# Side-chain swaps in a nanobody against a rhodanese-like protein

The target was a rhodanese-like domain-containing protein from a Saprospiraceae bacterium.

Target sequence: MILSCKEQKTATAPDLQNAENAPAFNTDIDIPTAKNMIAQSPKIVLLDVRTPEEIALGKIGDAVEIDITSPDFNEKVAALDKSKEYIVYCAAGGRSAKAVHMMKELGFDKTYNLKAGYTGWAKAQ

Starting nanobody, numbered sequentially rather than by an antibody scheme: QVQLVESGGGLVQAGGSLRLSCAASGSIISINDMGWYRQAPGKQRELVAAIYSDGDTQYADSVKGRFTLSRDNAKNTVYLQMNSLKPEDTAVYYCNVIDSGGYWGQGTQVTVSS

All structures and binding outcomes described here were computed, not measured.

## Design 1: D99E

With D99E in CDR3, the binder was predicted to bind the target more readily. Aspartate had rested against target T69. Glutamate kept that contact and added a salt bridge with target R95, probably because its extra methylene brought the carboxylate within reach. This design became the parent sequence.

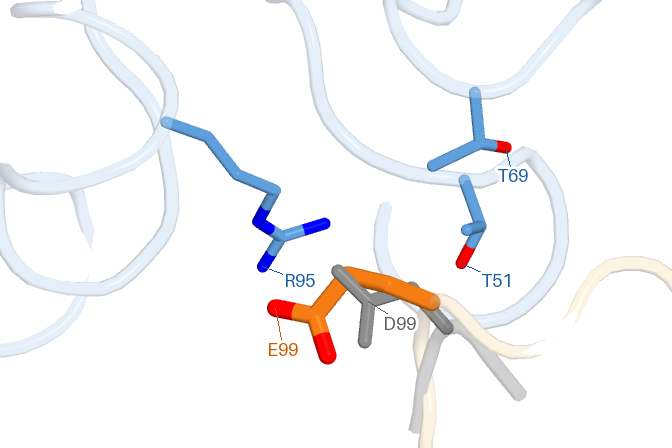
D99E with target T51, T69 and R95, showing the old side chain in gray, the new one in orange and target residues in blue. The close-ups each come from a single predicted structure, whose polar contacts are dashed; the text follows the consensus of the predictions, so the two can differ.

## Design 2: D56N and I98L

D56N in CDR2 with I98L in CDR3 was a large loss for predicted binding. Binder D56 had formed a hydrogen bond with target T119 and a salt bridge with target K123. Asparagine hydrogen-bonded to both but lacked the charge, while leucine, like isoleucine, lay against target E54. The missing salt bridge was a plausible cause, although the swaps could not be judged separately.

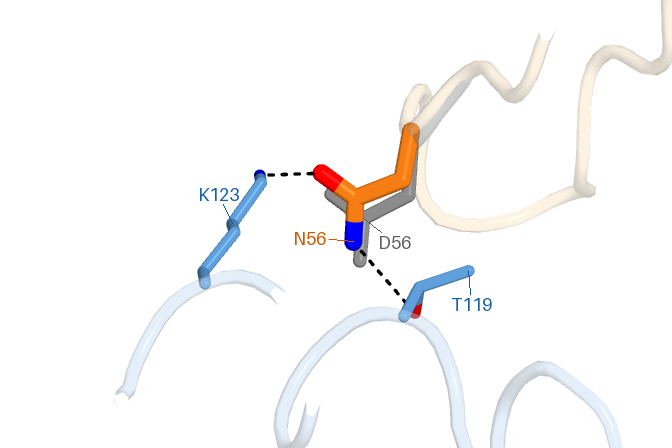
D56N with target T119 and K123.

## Design 3: D56E and Q58E

The CDR2 substitutions D56E and Q58E sharply reduced predicted affinity. The complex could not be modelled reliably, so the new contacts were unknown. The first swap lengthened the acid paired with target K123, and the second put a charge where glutamine had met target Y118 and T119. Either might have disturbed the fit.

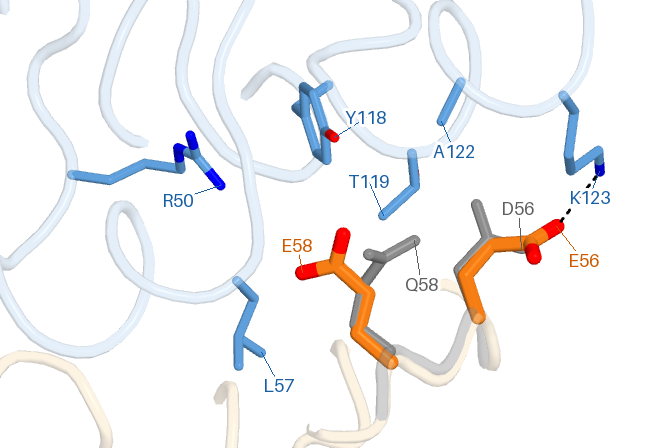
Q58E and D56E with target R50, L57, Y118, T119, A122 and K123.

## Design 4: Y59I and E99D

In the variant carrying Y59I in CDR2 and E99D, modelled binding was much weaker than in the parent sequence. Isoleucine lost the tyrosine's faint contact with target L57, and aspartate gave up the salt bridge to target R95. The binder also shifted, and its Q58 left target T119. Undoing the first design's gain presumably contributed, but Y59I may have added to the cost.

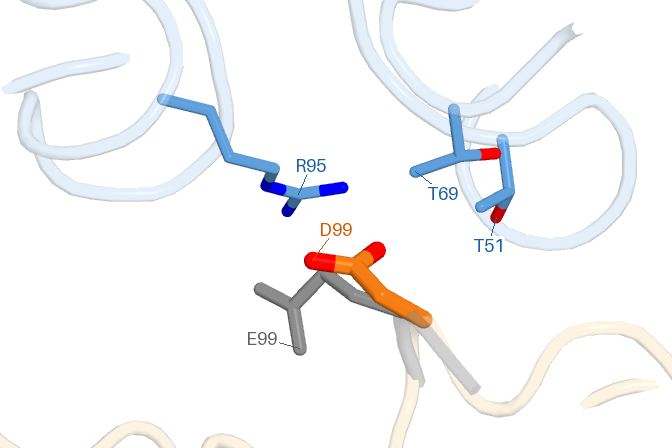
E99D with target T51, T69 and R95.

## Design 5: D56L and I98N

Given D56L and I98N, the binder was expected to bind far less readily. No dependable binding arrangement emerged. Leucine could supply neither the hydrogen bond to target T119 nor the salt bridge to target K123, and asparagine replaced a hydrophobic contact at target E54 with a polar group. Their separate effects remained unknown.

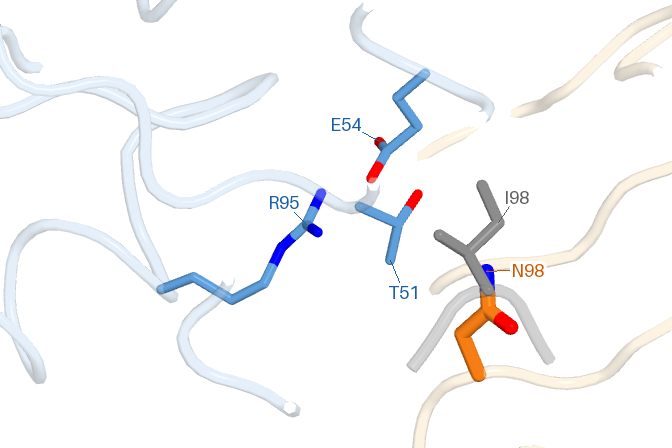
I98N, laid onto the parent's pose, with target T51, E54 and R95.

## Design 6: D56F

D56F alone was a loss for predicted binding. The ring lay against target T119, A122 and K123 but made neither of the aspartate's polar bonds. Nearby, binder D54 took up a salt bridge with K123, and binder Q58 moved from target T119 to L57. These new contacts apparently did not make up for the original ones.

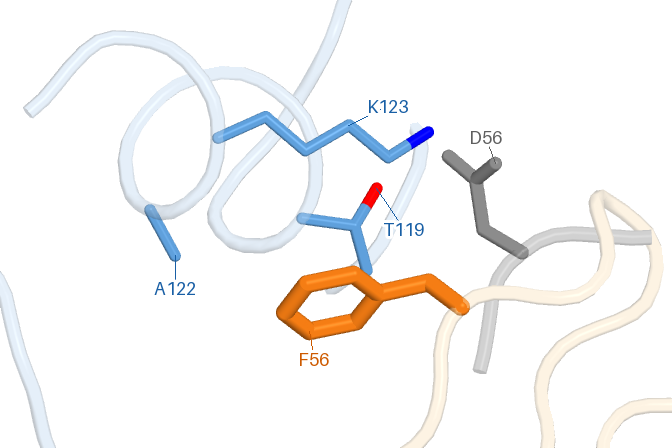
D56F with target T119, A122 and K123.

## Design 7: Y52F and D56E

Substituting Y52F and D56E in CDR2 greatly reduced computed affinity. Binder Y52 had hydrogen-bonded to target E54 while lying against E54, A91 and T119. Phenylalanine lacked the hydroxyl for that bond, and glutamate lengthened the acid facing target K123. The binder's placement became too uncertain to show which change mattered.

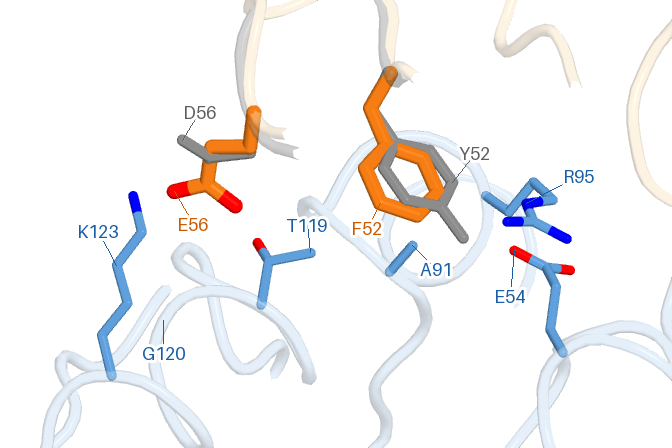
Y52F and D56E, laid onto the parent's pose, with target E54, A91, R95, T119, G120 and K123.

## Design 8: Y52F

In the single Y52F variant, predicted binding was far weaker than in the parent sequence. Removing only the hydroxyl was enough to leave the complex without a reliable structure, which suggested that the hydrogen bond to target E54 anchored the interface. This swap could also have accounted for the preceding result without D56E.

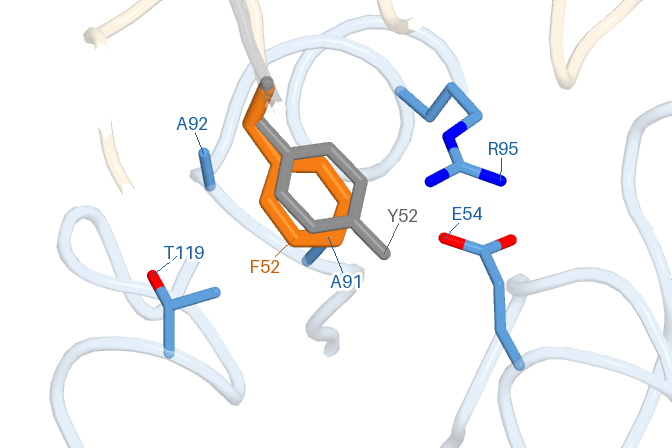
Y52F, laid onto the parent's pose, with target E54, A91, A92, R95 and T119.

## Design 9: E99T

Carrying E99T, the binder was predicted to engage the target less readily. Threonine still touched target T69 and R95 but could not form the salt bridge. Together with the aspartate results, this implied that the position needed both negative charge and sufficient reach.

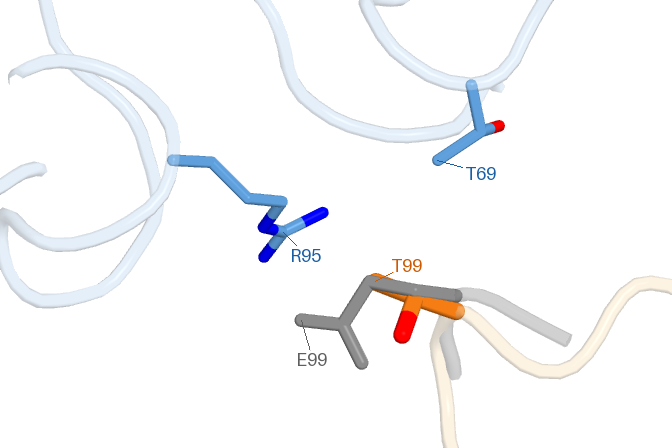
E99T with target T69 and R95.

## Design 10: I98W

I98W was a heavy loss for modelled binding. Isoleucine had fitted against target E54, whereas the tryptophan variant could not be placed with any certainty. The bulky indole may have crowded E54, the same residue that accepted the hydrogen bond from binder Y52.

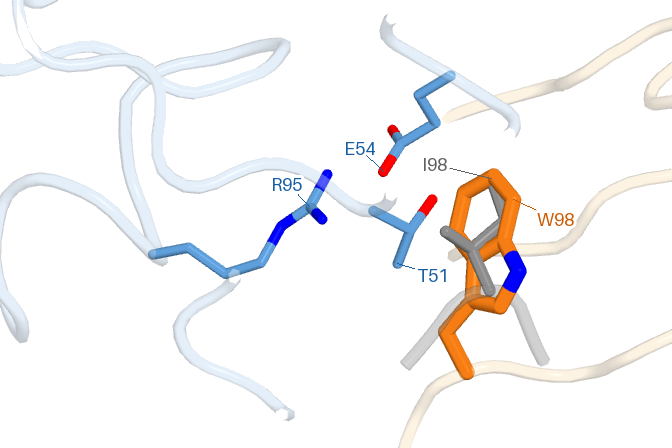
I98W, laid onto the parent's pose, with target T51, E54 and R95.

## Design 11: D33N and D56S

The substitutions D33N in CDR1 and D56S lowered predicted affinity. Asparagine lost the marginal contact that binder D33 had made with target R95. Serine preserved the hydrogen bond to target T119 but not the salt bridge to K123. Each swap removed an acid near a basic target residue, so both may have contributed.

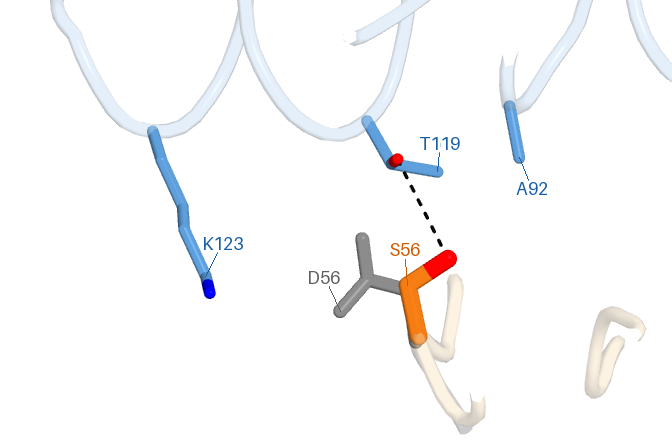
D56S with target A92, T119 and K123.

## Design 12: D56S and I98S

In the variant combining D56S and I98S, computed binding was much weaker than in the parent sequence. S56 only grazed target T119, and S98 touched target R95 instead of E54. Binder Q58 traded target Y118 and T119 for L57, and binder E99 lost its close fit against R95. New salt bridges, from binder D33 to target R95 and binder R45 to target E53, evidently did not compensate.

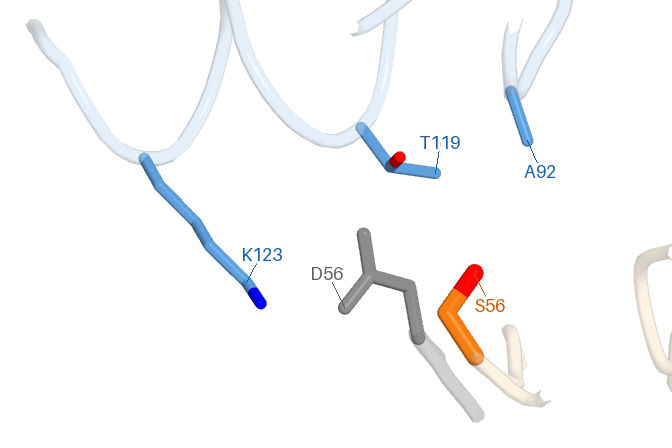
D56S with target A92, T119 and K123.

## Design 13: G101K

With G101K in CDR3, the binder was expected to bind more readily. Glycine had made no consistent contact. Lysine formed a salt bridge with target D67 and lay against target T69, with a hydrogen bond to that residue. Its length and charge seemed to extend the interface, and this design became the parent sequence.

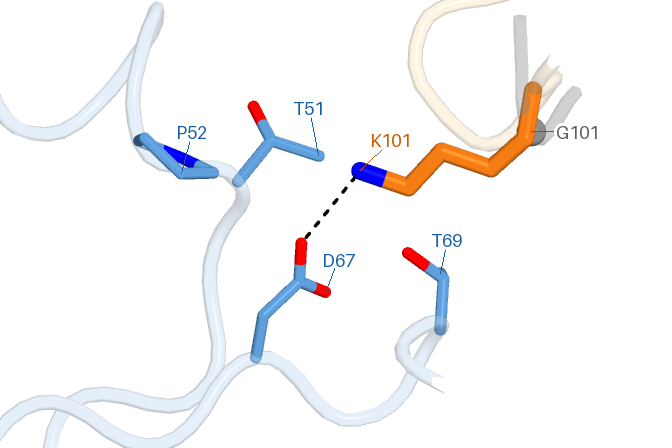
G101K with target T51, P52, D67 and T69.

## Design 14: Q58F

Q58F was a large loss for predicted binding. In the current parent, glutamine sat against target L57 and Y118. Although these neighbours might seem to suit phenylalanine, no trustworthy complex was obtained. The rigid ring may have been too large for the space.

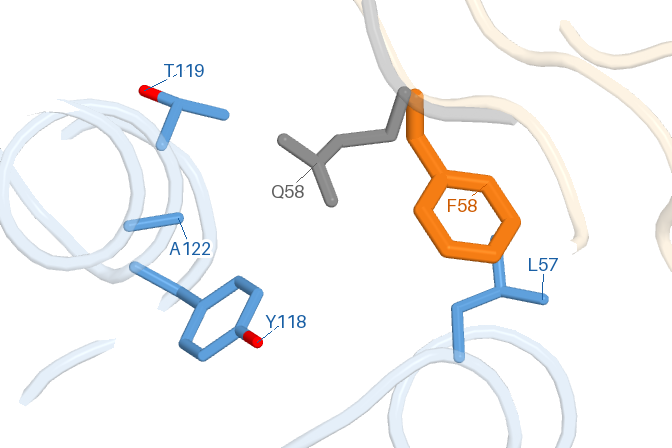
Q58F, laid onto the parent's pose, with target L57, Y118, T119 and A122.

## Design 15: I98V

The I98V substitution was roughly neutral for predicted affinity. Valine kept the contact with target E54, suggesting that a compact, β-branched hydrophobic side chain sufficed. The parent sequence retained isoleucine.

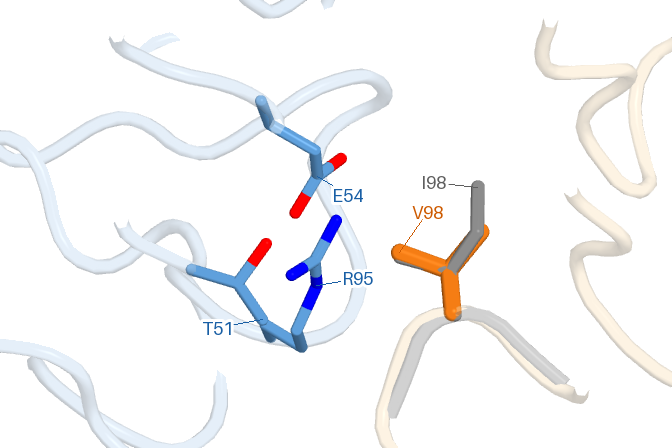
I98V with target T51, E54 and R95.

## Design 16: Y52R and E99W

In the variant with Y52R and E99W, modelled binding was far weaker than in the parent sequence. The swaps removed the tyrosine bonded to target E54 and the acid paired with target R95. Arginine could in principle have paired with E54, but no reliable structure emerged, and neither swap could be singled out.

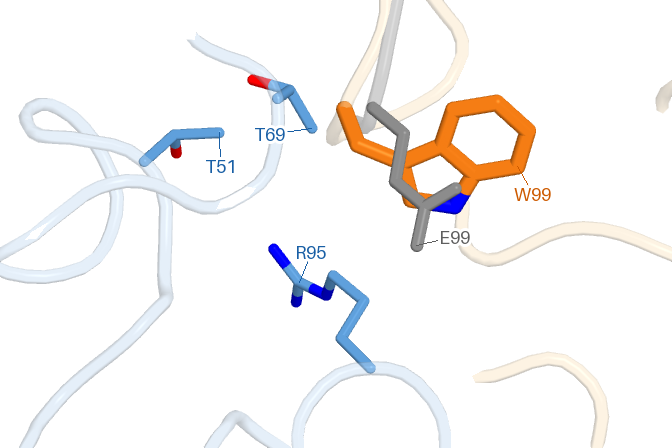
E99W, laid onto the parent's pose, with target T51, T69 and R95.

## Design 17: D54N and Q58L

Bearing D54N and Q58L in CDR2, the binder was predicted to bind more readily. Binder N54, like the aspartate before it, only brushed target A92. Leucine rested against target Y118 and T119, where glutamine had touched L57 and Y118. A medium-sized nonpolar side chain plausibly suited this surface, although removing the charge at position 54 may also have helped. Both swaps were kept.

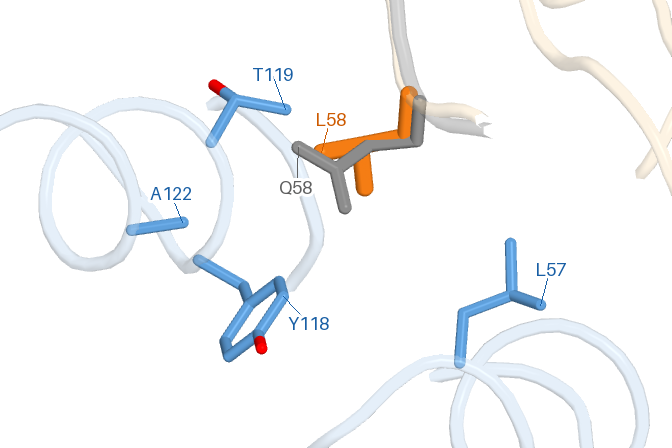
Q58L with target L57, Y118, T119 and A122.

## The resulting nanobody

The best design carried D54N, Q58L, D99E and G101K. It was predicted to bind far better than the starting nanobody, with a confidently modelled interface.

Final sequence: QVQLVESGGGLVQAGGSLRLSCAASGSIISINDMGWYRQAPGKQRELVAAIYSNGDTLYADSVKGRFTLSRDNAKNTVYLQMNSLKPEDTAVYYCNVIESKGYWGQGTQVTVSS

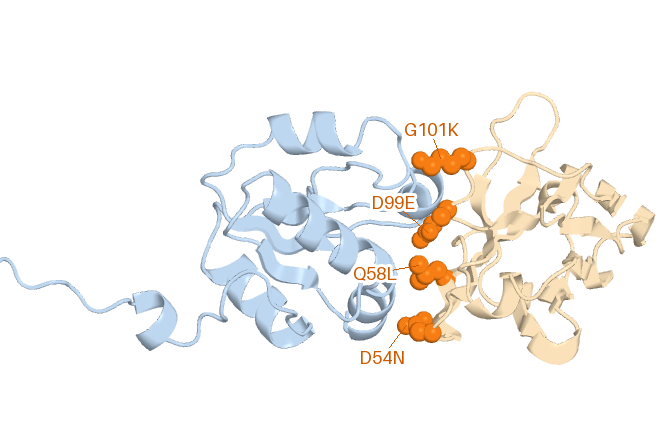
The whole final complex, with the target in pale blue, the binder in pale orange and side chains that differ from the start as orange spheres.

## What the predictions favored

The predictions favored three polar anchors on the binder: Y52 donating a hydrogen bond to target E54, D56 engaging target T119 and K123, and E99 reaching target R95. Lysine at binder position 101 added to these. In the final model it hydrogen-bonded to the backbone of target T69, although its earlier salt bridge with D67 was no longer evident.

Around these anchors, modest hydrophobic side chains were favored: isoleucine or valine at position 98 against target E54, and leucine at position 58, tested only alongside D54N, against target Y118 and T119. The unvaried framework residues Y37 and L47 both met target E53, with L47 also covering E54 and L57.

The changes to avoid were removing the hydroxyl at position 52, shortening or neutralizing the acid at 99, and placing large aromatic rings at 58 or 98. Every design that replaced D56 also had weaker predicted binding, although only D56F tested that position alone.